Substitutions in a nanobody against a Sphingobium DUF3168 protein

The target is a DUF3168 domain-containing protein from Sphingobium: MSGAVAVRGAILAALREDAALMALVNLVADGERMKASPPWLLVGDPTGTGWGARGVDGLALRQPLLLTVRSDDSARMASVLERIDSVLRAMEGDLGAWRITSLHRARTSIAHGRTAWRASLDYAVRIARLH

The starting nanobody, numbered sequentially along its chain: QVQLVESGGGLVQPGGSLRLSCAASGWTFDGWIRIVMGWFRQAPGQGLEAVAAIDLRSGKTYYADSVKGRFTISRDNSKNTLYLQMNSLRAEDTAVYYCAADWDPPSIDPEYFDEWGQGTLVTVSS

Backbone model:
Amino acid sequence: MSGAVAVRGAILAALREDAALMALVNLVADGERMKASPPWLLVGDPTGTGWGARGVDGLALRQPLLLTVRSDDSARMASVLERIDSVLRAMEGDLGAWRITSLHRARTSIAHGRTAWRASLDYAVRIARLH
Amino acid sequence: QVQLVESGGGLVQPGGSLRLSCAASGWTFDGWIRIVMGWFRQAPGQGLEAVAAIDLRSGKTYYADSVKGRFTISRDNSKNTLYLQMNSLRAEDTAVYYCAADWDPPSIDPEYFDEWGQGTLVTVSS
Repeated sequence: MSGAVAVRGAILAALREDAALMALVNLVADGERMKASPPWLLVGDPTGTGWGARGVDGLALRQPLLLTVRSDDSARMASVLERIDSVLRAMEGDLGAWRITSLHRARTSIAHGRTAWRASLDYAVRIARLH
Repeated sequence: QVQLVESGGGLVQPGGSLRLSCAASGWTFDGWIRIVMGWFRQAPGQGLEAVAAIDLRSGKTYYADSVKGRFTISRDNSKNTLYLQMNSLRAEDTAVYYCAADWDPPSIDPEYFDEWGQGTLVTVSS
């Protein structure tokens, strides 16, 4: 299984399985192009490059997420952003053939439009192949 | 605050050219997983119609059949600005042109776009 696919699947599952997060959002979407009632979170497609020194077979991935919250609910935005980070930082490192060796929120971009607050999150994830 | 401000409209003769600009503020074009920007127009007595659109991440474009080969949508990420180059203008291109943006539209129908500029008038008249 591709390391990028494994990471994306694990992130999606971790977010969907967290009761506190699911109390804060109406949907965690799997890349579908449809409008949902805010709040909702989109798990995008990761990008990545090979990573490693001699003897290490790994990938450096960027996992994007998009959060949409109603324009009048900025407190909800902050709560959801904090909960997403808590969930992802607590993920199990073992993903079958792969191990997560680092994960952090590398970038946050926020926009406040007429109808919605939106946040684009990039998580930087490094993984190594297990033998 | 997200804002879109159009400029570049005016009076032009048939066969002429204009370039419209849409300056965006409140976000930057890069760093987002999905954002679609487009140009829409409304001629007198008609509904709002999509003219051209671009997915800022992928660069994929759409053009209405009536403008293919004559109009080109583009952007400059360093200036946070969207453009519409309009060549070979015709009288039927006369309309108020609007810049619009949305982060995850299911289609390019105007009803799915959240952010709109105030419009710039293009008049094509001999």

All structures here are predicted, and every binding outcome is computed from those models rather than measured.

1. The first design changes Trp32 to Met in CDR1, and computed binding stays about level. The Trp lies against a broad stretch of the target's strands, including Leu66, Ser109, Ala111, Arg118 and Ser120. Met instead settles against target Arg62, Pro64 and Asp122, while binder Trp103 picks up the contact with Leu66. A flexible hydrophobic side chain apparently finds enough alternative packing to compensate for the ring. The starting sequence remains the baseline.

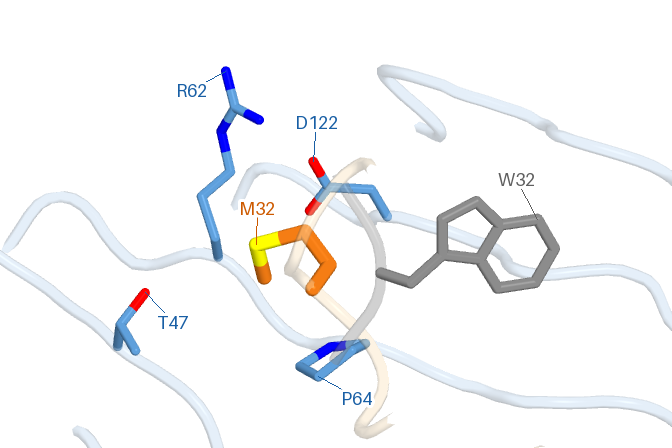
Trp32 to Met near target Arg62, Pro64 and Asp122, with the old binder laid onto the new pose, the old side chain gray, the new one orange and target residues blue. In every panel, a dashed line is a polar contact in that particular model; only those that persist from model to model count as bonds in the text.

2. Changing Asp104 to Tyr in CDR3 also leaves computed binding essentially unchanged. Asp touches target Trp40, whereas Tyr reaches Leu42, Gly44 and Leu66 and hydrogen-bonds to the backbone of Asp45. An aromatic ring suits that largely nonpolar patch, but binder Ile33 loses its own contact with Leu42, which may offset the gain. The substitution is not kept.

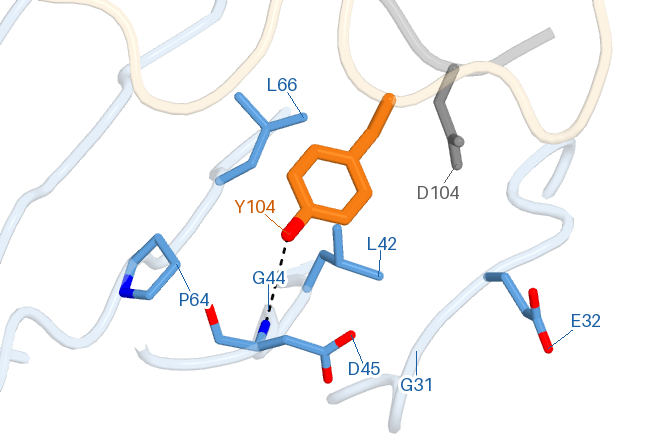
Asp104 to Tyr, with target Leu42, Gly44, Asp45 and Leu66.

3. With Asp114 to His in CDR3, computed binding goes down. The Asp forms salt bridges with target Lys35 and Arg118 and a hydrogen bond with Thr115. The His variant cannot be placed reliably on the target, so its contacts are unknown, but a mostly neutral ring is probably a poor substitute for a carboxylate between basic residues. Asp114 stays.

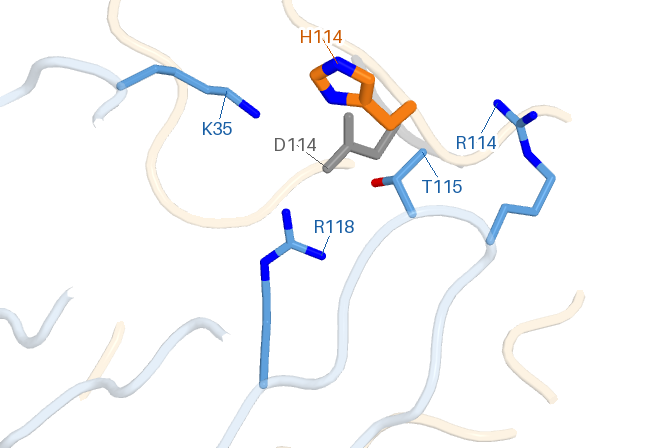
Asp114 to His, laid onto the earlier pose, beside target Lys35, Arg114, Thr115 and Arg118.

4. Next comes Asp102 to Trp, also in CDR3, and computed binding drops. This Asp pairs with the same target residues, Lys35 and Arg118. Trp removes the charge and adds considerable bulk, either of which could explain why no dependable pose emerges. The baseline is unchanged.

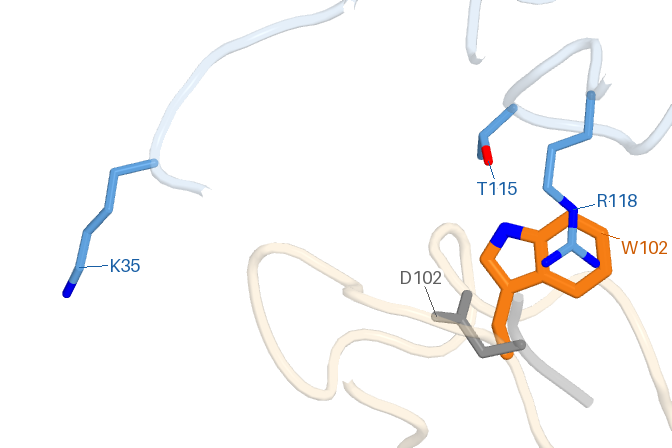
Asp102 to Trp, with target Lys35, Thr115 and Arg118.

5. This design combines Arg34 to Asp in CDR1 with Glu115 to Thr in CDR3. Computed binding goes down. Binder Arg34 sits close to the like-charged target Arg33, so an acid looks sensible there on paper. Glu115, meanwhile, rests against target Gly113 and Arg114 and hydrogen-bonds to the latter's backbone, which the shorter Thr may not reach. The new pose is uncertain and neither substitution is tested alone, so the loss cannot be assigned. Both are dropped.

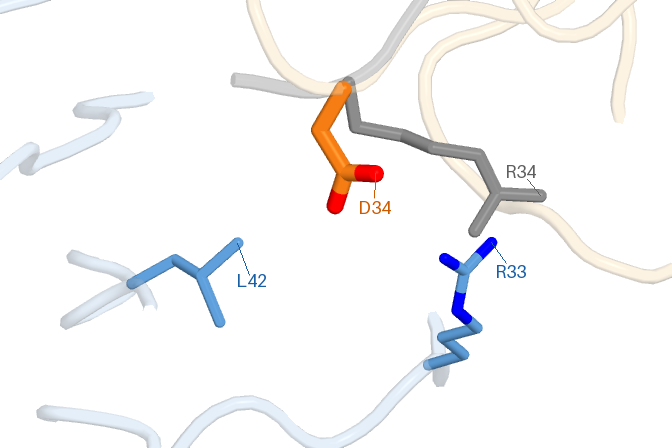
Arg34 to Asp, laid onto the earlier pose, near target Arg33 and Leu42.

6. In CDR2, Arg57 to Phe sends computed binding up. Neither side chain holds a steady target contact in this comparison, so direct contacts do not explain the result. Elsewhere, binder Trp103 gains packing against target Leu66, binder Tyr112 gains a backbone hydrogen bond to target Lys35, and binder Arg34 replaces Ile33 against target Leu42. Shedding a positive charge may help near a surface with so many basic residues. Phe57 joins the baseline.

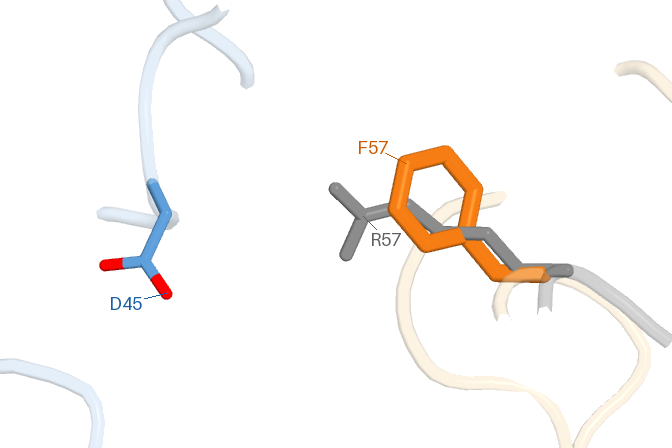
Arg57 to Phe, with target Asp45.

7. Asp102 to Pro and Pro106 to Ser are made together in CDR3, and computed binding falls sharply. The design gives up the acid that pairs with target Lys35 and Arg118, along with the Pro ring that leans on Lys35, and the prediction settles on no clear pose. Adding one proline and removing another could also reshape the loop. Their separate effects are unknown, and neither is kept.

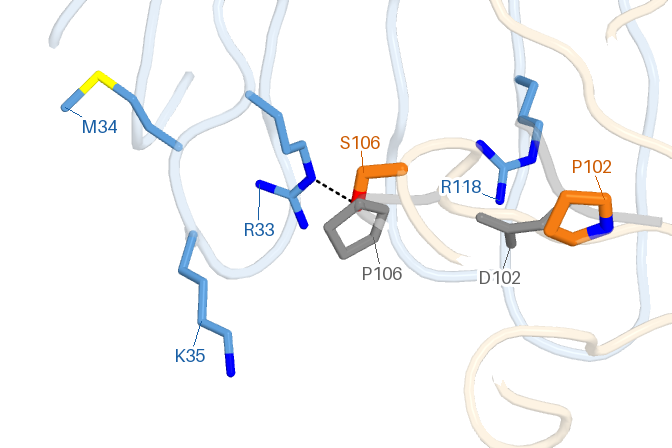
Asp102 to Pro and Pro106 to Ser, with target Arg33, Met34, Lys35 and Arg118.

8. Asp104 to Tyr is now paired with Ile108 to Leu, both in CDR3. Computed binding goes up by a large margin. Tyr again trades target Trp40 for Leu42, Gly44 and Leu66, while position 108 has no lasting target contact before or after. Binder Trp32 also shifts, leaving target Leu66 and Ile110 and gaining Arg107, Leu121 and Asp122. It is tempting to credit the Tyr ring for covering the leucines, but Tyr alone is neutral in design 2. The gain could reflect an indirect effect of Leu108, or Tyr working together with Leu108 or Phe57. Both substitutions enter the baseline.

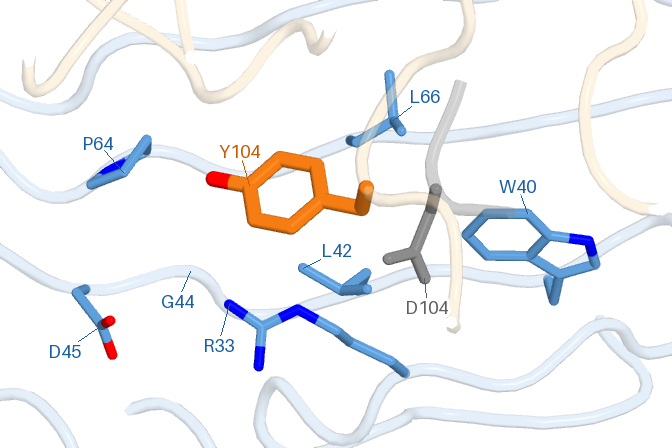
Asp104 to Tyr, with target Trp40, Leu42, Gly44 and Leu66.

9. After Gly31 to Ser in CDR1, computed binding rises. Neither residue touches the target consistently, so the effect is probably indirect, perhaps because Ser restricts a backbone that Gly leaves flexible. Nearby, binder Ile33 moves from target Ser120 to Ser109, and binder Arg34 gains a hydrogen bond to the backbone of target Asp45. Some contacts are lost too, including the hydrogen bond from binder Asp114 to target Thr115. Ser31 is carried forward.

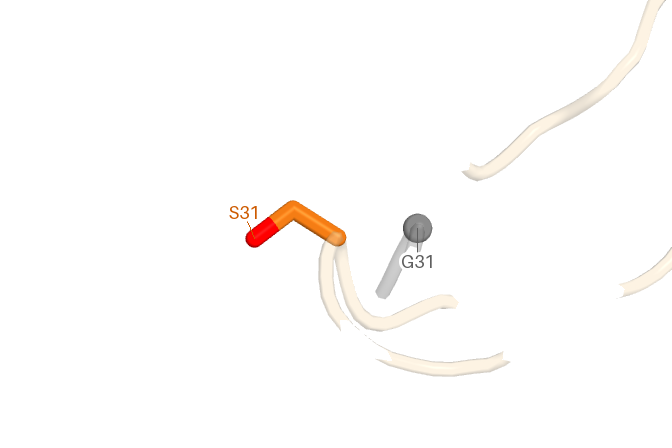
Gly31 to Ser, with no target residue close enough to be drawn.

10. Asp102 to Tyr in CDR3 brings computed binding down. In the current baseline, this Asp forms its salt bridge with target Arg33. Tyr finds no stable partner, and binder Tyr112 loses contact with target Lys35, although binder Pro105 now touches target Glu32. Together with the Trp and Pro designs, this suggests that position 102 needs a small, negatively charged side chain. Asp102 is retained.

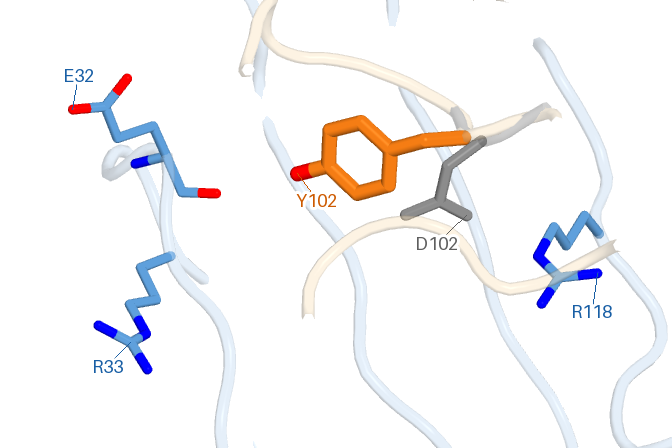
Asp102 to Tyr, with target Glu32, Arg33 and Arg118.

11. Back in CDR1, the substitution is Trp32 to Asp, and computed binding goes down steeply. The baseline Trp spans target Arg107, Thr108, Ser109, Ser120 and Asp122, while the Asp variant has no trustworthy placement. A short acid would cover little of that surface and might be repelled by Asp122. Since Met is tolerated in the starting background, the need here seems to be nonpolar bulk more than Trp specifically. The baseline keeps Trp32.

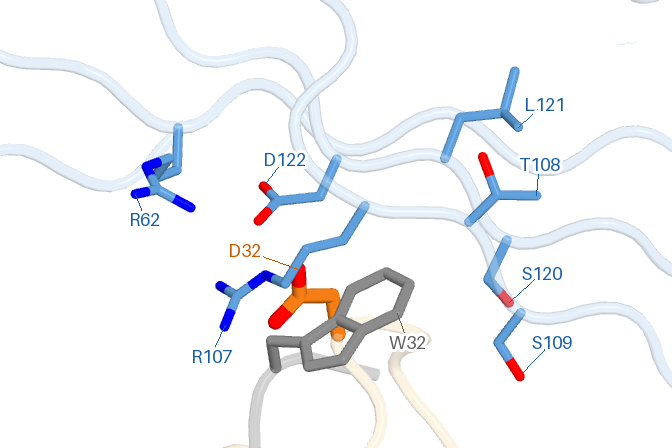
Trp32 to Asp, laid onto the earlier pose, by target Arg107, Thr108, Ser109, Ser120 and Asp122.

12. With Tyr104 to Arg and Glu115 to Arg in CDR3, computed binding drops a long way. Tyr104 lies against target Arg33, Leu42 and Gly44, and Glu115 now forms a salt bridge with target Arg118 as well as its hydrogen bond to the Arg114 backbone. No convincing complex is predicted for the variant. Each new Arg would face a target arginine, so repulsion is plausible, but the design does not separate the two. Neither is adopted.

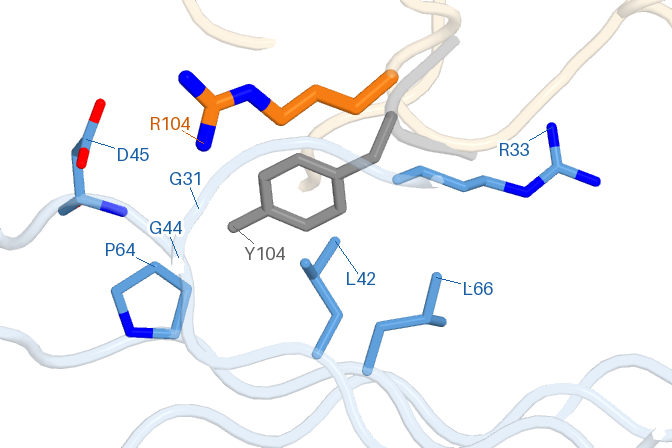
Tyr104 to Arg, laid onto the earlier pose, near target Arg33, Leu42, Gly44 and Leu66.

13. Trp103 to Tyr exchanges one CDR3 aromatic for another, and computed binding goes far down. Trp contacts target Leu66, Ala111 and Arg118, while Tyr keeps Leu66 and Arg118 but misses Ala111. Binder Val2 also loses Ala111, and binder Trp32 and Ile33 slip off target Thr108 and Ser109, respectively. Despite small gains elsewhere, the smaller, more polar ring appears to fill this site less well than the indole. Trp103 stays.

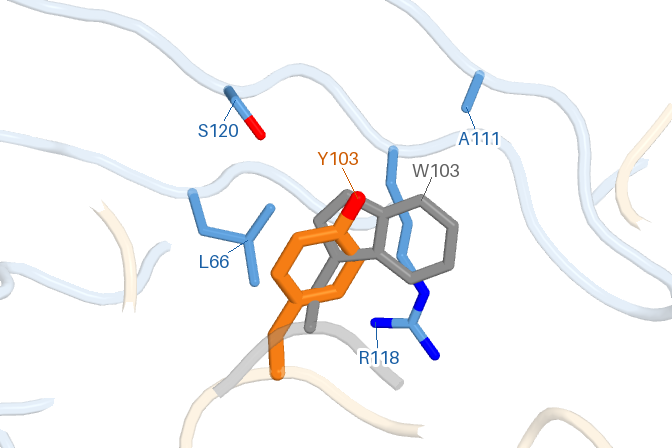
Trp103 to Tyr, with target Leu66, Ala111, Arg118 and Ser120.

14. Ile33 to Phe in CDR1 accompanies Tyr104 to Phe in CDR3. The result is a large fall in computed binding. Position 33 moves from target Ser109 to Pro64 and Ser120, while position 104 keeps target Leu42 and Gly44 but exchanges Arg33 for Leu66. Binder Arg34 also loses its hydrogen bond to the backbone of target Asp45. Extra bulk at 33, the missing hydroxyl at 104, or both could be responsible. The baseline stands.

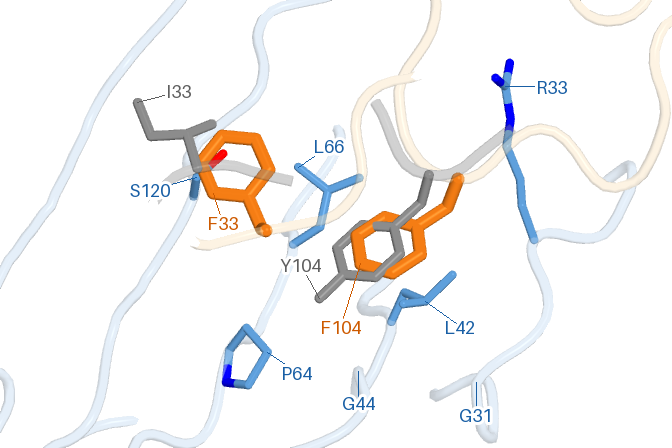
Ile33 to Phe and Tyr104 to Phe, with target Arg33, Leu42, Pro64, Leu66 and Ser120.

15. Changing Trp103 to Arg in CDR3 takes computed binding sharply down. The indole that sits against target Leu66, Ala111 and Arg118 is gone, and the new pose is too uncertain to interpret. Arg would put a positive charge on nonpolar surface beside another arginine. As Tyr also fares badly without adding charge, losing the broad ring probably matters in its own right. Trp103 is kept.

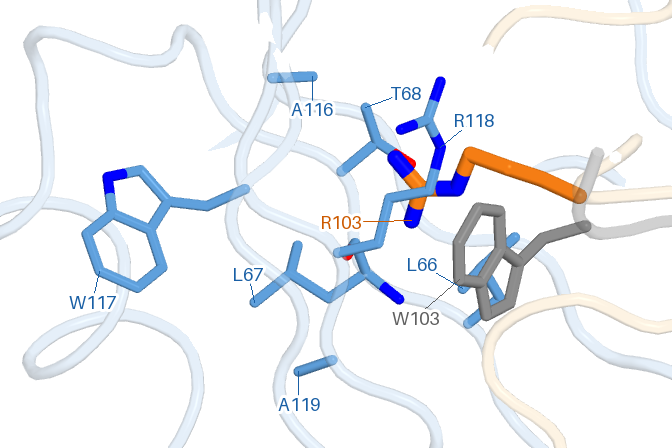
Trp103 to Arg, laid onto the earlier pose, near target Leu66, Thr68 and Arg118.

The best-ranked variant is design 9, which carries Gly31 to Ser, Arg57 to Phe, Asp104 to Tyr and Ile108 to Leu. Its interface is predicted with confidence, and its computed binding is far above that of the start.

Its sequence is: QVQLVESGGGLVQPGGSLRLSCAASGWTFDSWIRIVMGWFRQAPGQGLEAVAAIDLFSGKTYYADSVKGRFTISRDNSKNTLYLQMNSLRAEDTAVYYCAADWYPPSLDPEYFDEWGQGTLVTVSS

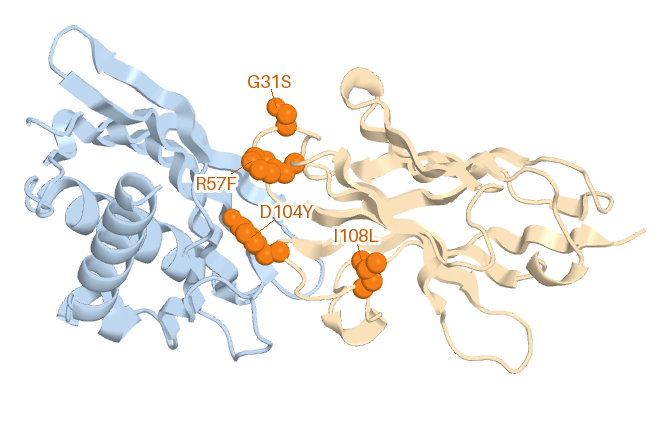
The whole final complex, with the target pale blue, the binder pale orange and side chains that differ from the start as orange spheres.

For this target, the predictions favor large nonpolar side chains across the strands, with acids alongside to meet the basic residues. Binder Trp103, against target Leu66, Ala111 and Arg118, tolerates neither Tyr nor Arg. Position 32 appears to need hydrophobic bulk, with Trp covering target Arg107 to Ser109, Ser120 and Asp122. Tyr104 lies over target Arg33, Leu42 and Gly44, though it is favored only in a design that also has Leu108 and Phe57.

The preferred acids are binder Asp102, Asp114 and Glu115, which between them pair with target Arg33 and Arg118 in the final model. The evidence is direct for the two Asp residues, while Glu115 is only changed in combination. Positions outside this core count too: the predictions prefer Ser31, which has no steady contact, and Phe57, which touches target Thr47 in the final model. They disfavor removing the CDR3 acids, adding positive charge opposite the target's arginines, replacing either Trp with a charged residue, and combining Phe33 with Phe104.